# Tuning a minibinder against a Streptomyces response regulator

The starting design is a 65-residue minibinder that lays its first helix and the edge of a sheet against a response regulator transcription factor from Streptomyces rochei. The labels "better" and "worse" here rest on predicted structures and interfaces, with nothing measured.

Target sequence: MRNPSVPGQPLTPGQLAALRLAASGYTSRQIAARLGNTTESGVHLRLKEATVRLGARSRTHAVVIALRRRIIRFDDIEPATEPTPAEEGRADRAYWTTRYDA

Starting binder: MPISPEEFFIRAAEIFEEEKEPMIVITKARNLAVIHKPDDGNYTLKLMELSRLRPTPLRIRSLDD

Predicted complex (target, then binder):
Amino acid sequence: MRNPSVPGQPLTPGQLAALRLAASGYTSRQIAARLGNTTESGVHLRLKEATVRLGARSRTHAVVIALRRRIIRFDDIEPATEPTPAEEGRADRAYWTTRYDA
Amino acid sequence: MPISPEEFFIRAAEIFEEEKEPMIVITKARNLAVIHKPDDGNYTLKLMELSRLRPTPLRIRSLDD
Repeated sequence: MRNPSVPGQPLTPGQLAALRLAASGYTSRQIAARLGNTTESGVHLRLKEATVRLGARSRTHAVVIALRRRIIRFDDIEPATEPTPAEEGRADRAYWTTRYDA
Repeated sequence: MPISPEEFFIRAAEIFEEEKEPMIVITKARNLAVIHKPDDGNYTLKLMELSRLRPTPLRIRSLDD
């Protein structure tokens, strides 16, 4: 990124595609794999820039703003059918266990 | 009139932004759940059918009226 994003700028196609997939619950690694033209780090940057351009305080807030302004459509959000074992395995359980179980 | 799936998702995400913690928002009227959980320094939003939700220690909040 050579020019920093400012609030009010339209999202680039790459930022929009990344945000749409983030709204579907994909991790940055999964988004990079699905897009095929970027890395996990590139996805992190696109989502950070999208958040700034939307004037959002967080990625979650960016999704809210984008839906309310019809920048992304709810029909483009993919509902999860089941967690995959790799994503819902020891690592996911460890995160929740550490936070809620002593 | 039951909340629409889109309005439900948006309201769940607004609750997540206010609470800033892992939790689940559900509506039985639409058989929907939205999961807010940490992932690599951020939070993810995951929409799914409520009937597919597995037992969880996460806090659950219902938007049913």

On binder helix 1, Pro5, Glu6, Phe9 and Ile10 cover a hydrophobic patch around the target's Leu67, Phe74 and Ile77, while Glu14 and Glu17 pair with target Arg68 and Arg57. On strand 3, Leu45 and Leu47 make backbone hydrogen bonds to target Gly25 and Ala80. Each trial mutates the baseline, the best binder so far, beginning with this design.

## Helix 1 and the sheet edge

Trial 1 changes isoleucine 10 to glutamate, histidine 36 to leucine and leucine 58 to isoleucine. With these mutations, binding is likely to be far poorer. The variant has no reliable pose, so only the old contacts offer clues. Ile10 packs against target Leu67 and Arg68, and a charge beside that leucine may be costly. His36 only grazes the target, and Leu58 rests on target Trp96.

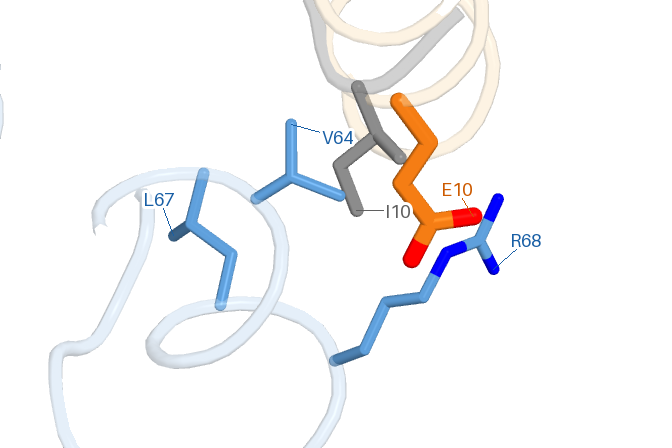
Isoleucine 10 to glutamate, overlaid on the baseline pose near target Val64, Leu67 and Arg68, with the old side chain gray, the new one orange and target residues blue. Dashes in these pictures mark polar contacts in a single prediction; the text goes by what most predictions agree on, which may be fewer bonds.

Trial 2 changes leucine 45 to glutamine and leucine 58 to valine. Modeling suggests a large loss of affinity, and the placement is again uncertain. Glutamine could keep the backbone bond to target Gly25, but its polar amide seems a poor partner for target Val63. The shorter valine may also offer less to target Trp96.

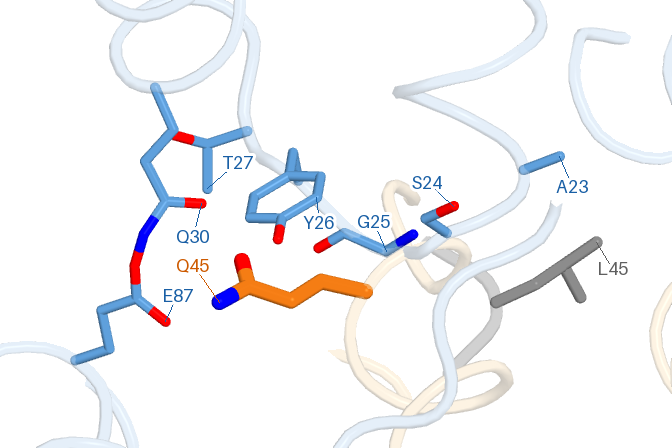
Leucine 45 to glutamine, overlaid on the baseline pose near target Ala23, Ser24 and Gly25.

Trial 3 changes proline 5 to leucine, glutamate 17 to asparagine and leucine 47 to valine. Predicted engagement is sharply reduced, with no dependable pose. Asparagine lacks the charge for a salt bridge to target Arg57, and valine may fall short of target Phe74 and Pro79. Pro5 also touches that phenylalanine, so any of the three could contribute.

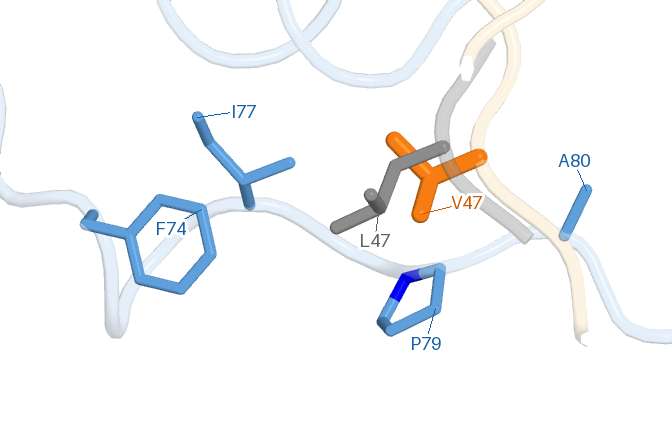
Leucine 47 to valine, overlaid on the baseline pose near target Phe74, Ile77 and Pro79.

Trial 4 changes glutamate 14 to valine, lysine 37 to phenylalanine and aspartate 39 to tryptophan. This variant is predicted to bind much worse and cannot be placed with confidence. It gives up the charges that pair with target Arg68 and Asp92, and tryptophan may be too bulky for the spot Asp39 occupies beside target Thr27.

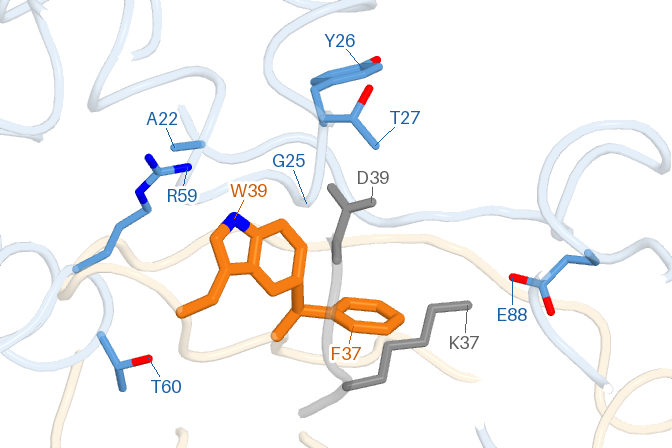
Lysine 37 to phenylalanine and aspartate 39 to tryptophan, overlaid on the baseline pose near target Thr27, Arg59 and Glu88.

## Strand 3 and the loop beyond it

Trial 5 changes asparagine 42 to aspartate, threonine 44 to asparagine and arginine 52 to leucine. Engagement will likely be enhanced, and this variant becomes the baseline. Asp42 keeps its packing on target Arg59 and adds a hydrogen bond to that residue's backbone. Asn44 sits against target Gly25, which threonine only brushed. Leu52 lies along target Thr81, Glu82 and Pro83, where arginine made little contact.

The pose shifts, and binder Lys37 and Leu58 stop packing on target Trp96. The closer fit along strand 3 and its loop plausibly outweighs that loss, though no single mutation can take the credit.

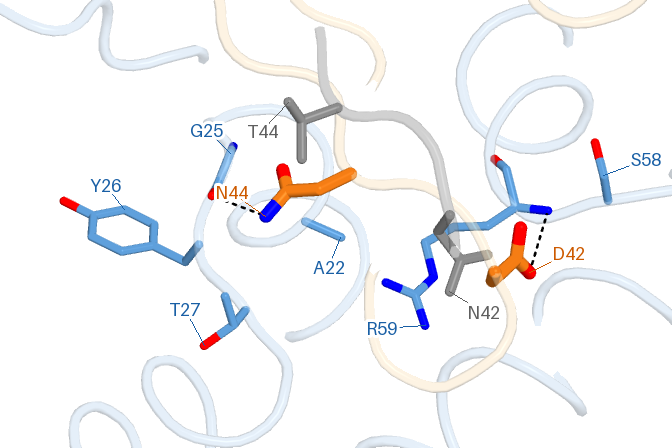
Threonine 44 to asparagine and asparagine 42 to aspartate, near target Gly25, Tyr26 and Arg59.

Trial 6 changes phenylalanine 9 to tyrosine, serine 51 to arginine and leucine 52 to alanine. The predicted grip loosens greatly, leaving no trustworthy pose. Tyrosine brings a hydroxyl to the patch of target Leu67, Phe74 and Ile77, while alanine removes most of the side chain lying along target Thr81 to Pro83. Either could hurt. Ser51 has no steady contact to lose.

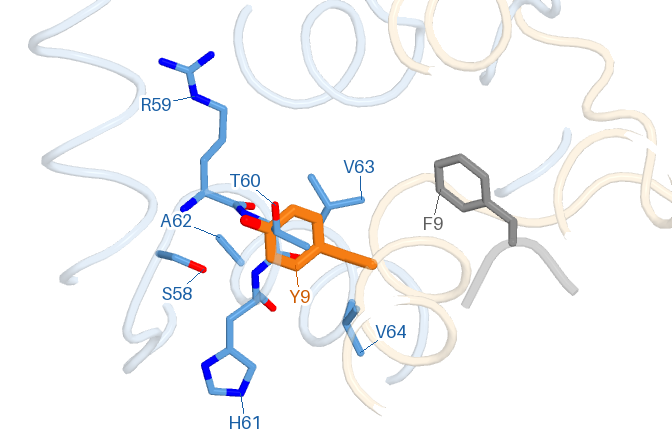
Phenylalanine 9 to tyrosine, overlaid on the baseline pose near target Thr60, Val63 and Val64.

Trial 7 changes glutamate 17 to methionine, leucine 47 to threonine and leucine 58 to arginine. Binding is likely to be far poorer, and the pose is unresolved. Methionine cannot replace the polar bonds to target Arg57 and Ser58, and threonine offers less nonpolar surface to target Phe74 and Pro79. As in trial 3, positions 17 and 47 change together, so their effects cannot be separated. Leu58 makes no steady contact in this baseline.

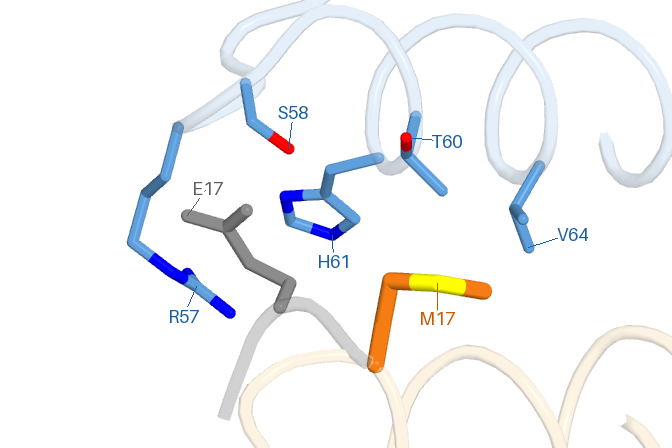
Glutamate 17 to methionine, near target Arg57, Ser58 and His61.

Trial 8 changes lysine 46 to arginine and arginine 61 to valine. Modeling suggests a gain in affinity, and both mutations are carried forward. Arg46 packs on target Ala80 just as lysine does, and position 61 has no steady contact before or after. Elsewhere, binder Arg54 gains a hydrogen bond to the backbone of target Thr84, while Glu14 stops packing on target Val64. The mutated residues' own contacts do not explain the gain, which may be indirect.

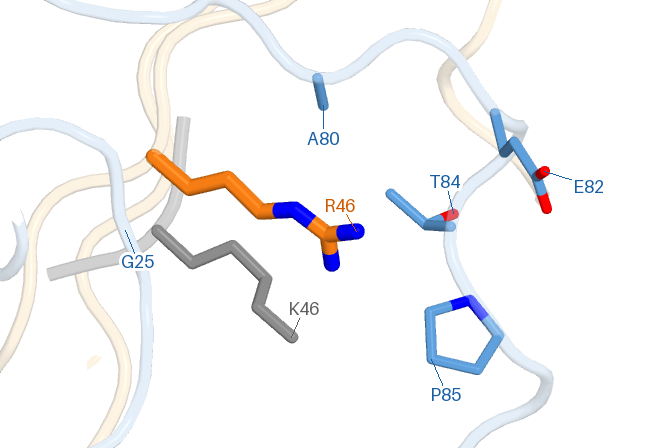
Lysine 46 to arginine, near target Ala80, Glu82 and Thr84.

## Around the target's Thr60 and Val63

Trial 9 changes alanine 13 to leucine, serine 62 to arginine and aspartate 65 to glutamine. Predicted engagement falls below the baseline. Leu13 packs against target Thr60, Val63 and Val64, a surface alanine hardly reaches. Arg62 only grazes target Arg99, and position 65 stays out of contact.

However, the pose shifts. Binder Asp39 loses its packing on target Thr27 and the hydrogen bonds it makes to target Ser28 in the baseline, although Asp42 picks up bonds to that serine. Filling an apparent gap may come at the expense of the fit elsewhere.

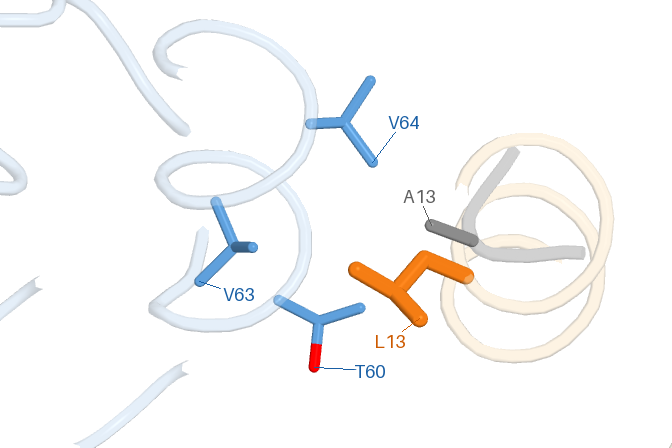
Alanine 13 to leucine, near target Thr60, Val63 and Val64.

Trial 10 changes tyrosine 43 to glutamate and arginine 54 to leucine. The variant is predicted to bind much worse, with no settled placement. Arg54 packs on target Pro83 and bonds to the Thr84 backbone, a bond that a leucine side chain cannot make. Tyr43 only skims target Arg59 and Thr60, though replacing its ring with a charge might disturb the binder's own packing.

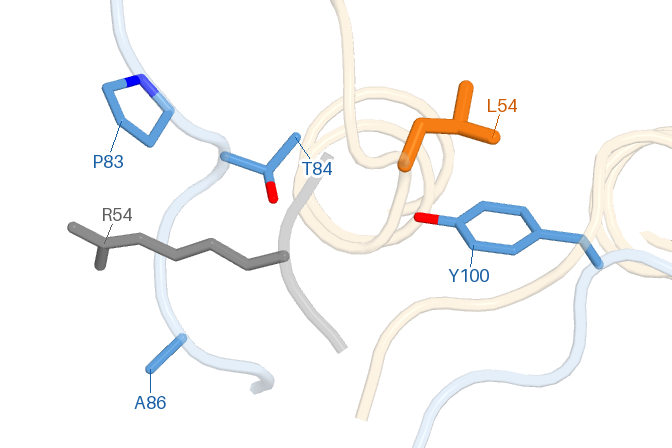
Arginine 54 to leucine, overlaid on the baseline pose near target Pro83 and Thr84.

Trial 11 changes phenylalanine 9 to tyrosine, alanine 13 to leucine and leucine 45 to proline. Engagement will likely be impaired. Tyr9 bonds to the backbone of target Ala23 but no longer packs on target Val63, while Leu13 again reaches target Thr60, Val63 and Val64. Pro45 loses both the backbone bond to target Gly25 and the firm packing on target Thr60 and Val63. Proline has no backbone NH to donate, which makes it a poor fit for a bonded strand edge. Binder Asp39 also lets go of target Thr27 and Ser28.

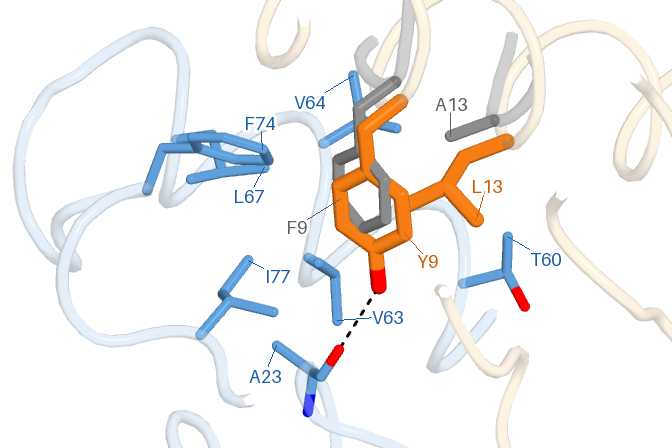
Phenylalanine 9 to tyrosine and alanine 13 to leucine, near target Ala23, Val63, Leu67 and Phe74.

Trial 12 changes glutamate 17 to aspartate and leucine 45 to proline. The modeled grip loosens greatly. Asp17 keeps the bonds to target Arg57 and Ser58, whereas Pro45 again gives up the bond to target Gly25 and only brushes its neighbors. Binder Asp39 loses its links to target Ser28 and Arg59. Proline is the more visible suspect, but the shorter acid at position 17 could also pull the helix out of place.

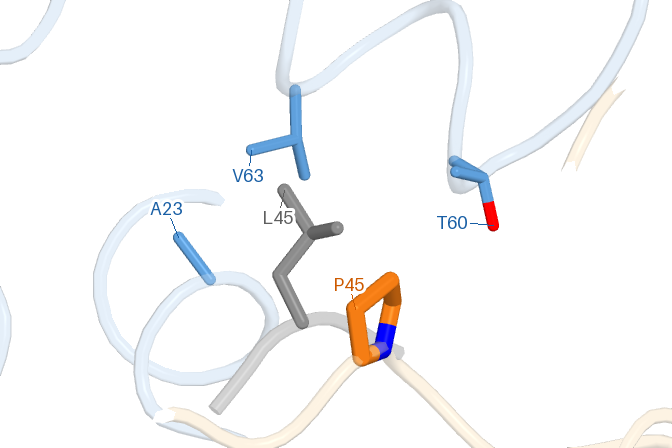
Leucine 45 to proline, near target Ala23, Thr60 and Val63.

## The Phe74 patch and the outer loops

Trial 13 changes phenylalanine 16 to methionine, tyrosine 43 to histidine and leucine 47 to methionine. Binding is likely to be poorer. Met16 loses a light touch on target Thr60, while His43 gains a hydrogen bond to that threonine and packs on target Tyr95. Met47 retains its contacts with target Phe74 and Ala80 but misses Pro79. The pose shifts, separating binder Phe9 from target Ile77, Glu17 from target Arg57 and Asp40 from target His44. A new salt bridge between binder Lys37 and target Glu88 apparently does not compensate.

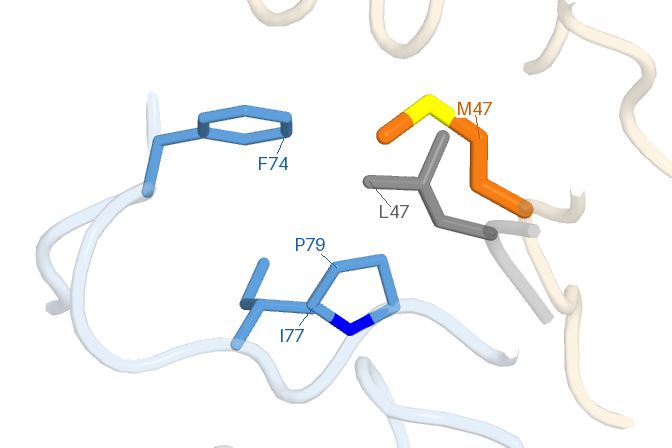
Leucine 47 to methionine, near target Phe74, Ile77 and Pro79.

Trial 14 changes phenylalanine 9 to tyrosine, glutamate 17 to aspartate and aspartate 65 to glutamine. Modeling suggests a large loss of affinity. Locally, little looks amiss: Tyr9 keeps its packing and bonds to the backbone of target Ala23, Asp17 keeps its polar partners, and Gln65 stays clear. Binder Asp42 even gains a salt bridge to target Arg59. Yet Asp39 again leaves target Thr27 and Ser28, which may matter, although the contacts hardly explain so large a drop.

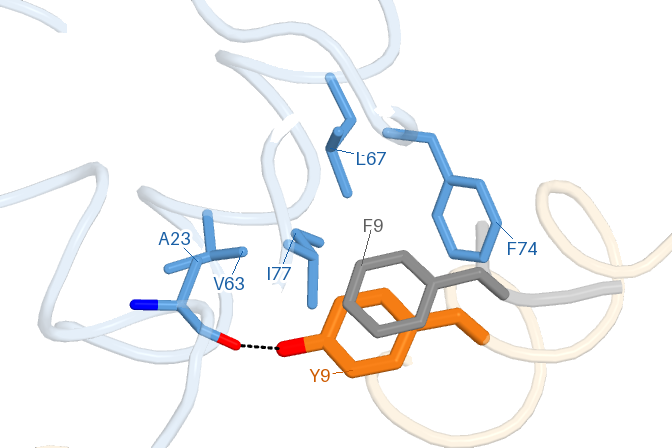
Phenylalanine 9 to tyrosine, near target Ala23, Val63, Leu67 and Phe74.

Trial 15 changes alanine 13 to isoleucine, leucine 52 to arginine and isoleucine 60 to lysine. Predicted engagement is sharply reduced. Ile13 packs on target Thr60 and Val64, and Arg52 keeps contact with target Thr81 while adding a bond to its backbone. Lys60 loses the packing that isoleucine makes on target Tyr100. As in trial 9, a larger residue at position 13 accompanies a shifted pose and the release of binder Asp39 from target Thr27 and Ser28, so it may be acting as a wedge.

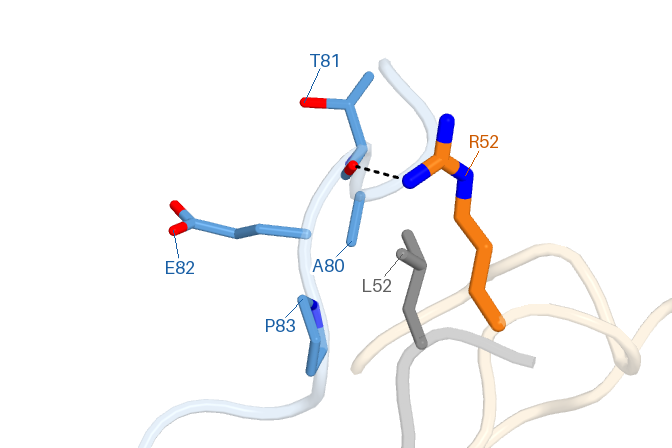
Leucine 52 to arginine, near target Thr81, Glu82 and Pro83.

Trial 16 changes proline 5 to alanine, isoleucine 26 to alanine and leucine 58 to phenylalanine. The variant is predicted to bind much worse, without a credible pose. Alanine trims the ring that rests on target Phe74. Ile26 scarcely meets target Tyr100 and Leu58 has no steady partner, so any harm from those mutations may act through the binder's fold.

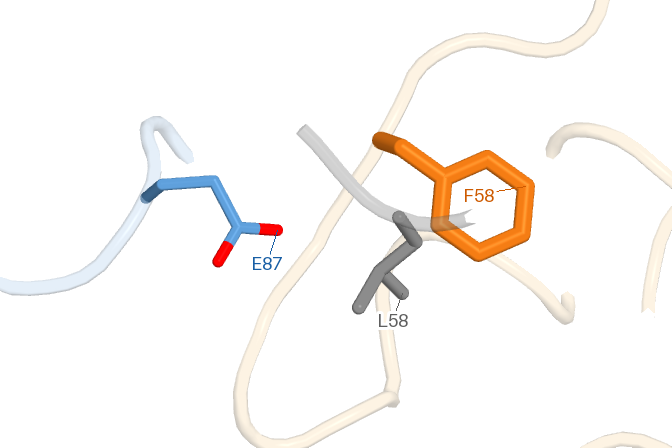
Leucine 58 to phenylalanine, overlaid on the baseline pose near target Glu87.

## The whole interface

The best design is the trial 8 variant, which carries asparagine 42 to aspartate, threonine 44 to asparagine, lysine 46 to arginine, arginine 52 to leucine and arginine 61 to valine. It is predicted to bind far better than the start, with a confidently modeled interface.

Final binder: MPISPEEFFIRAAEIFEEEKEPMIVITKARNLAVIHKPDDGDYNLRLMELSLLRPTPLRIVSLDD

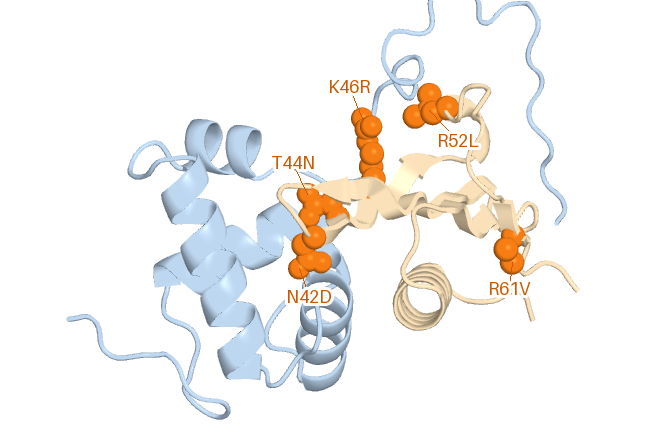
The final complex, with the target pale blue, the binder pale orange and the side chains that differ from the start as orange spheres.

Every trial combines mutations, so the preferences of individual positions are inferences. The predictions favor a nonpolar center, with binder Pro5, Phe9, Ile10, Leu45 and Leu47 covering target Val63, Leu67, Phe74, Ile77 and Pro79. Positions 45 and 47 also hold the strand edge through backbone bonds to target Gly25 and Ala80.

Around that center, they favor binder Glu14 and Glu17 facing target Arg68 and Arg57, and small polar side chains at 39, 42 and 44 bonding to target Ser28, Arg59 and the Tyr26 backbone. Binder Arg46, Leu52 and Arg54 follow the target loop from Ala80 to Thr84, and Ile60 rests on target Tyr100.

The predictions disfavor variants with proline at binder position 45, tyrosine at 9, extra bulk at 13, or replacements for Glu17 and Leu47. They also argue against adding local contacts at the cost of the hydrogen bonds between binder Asp39 and target Ser28.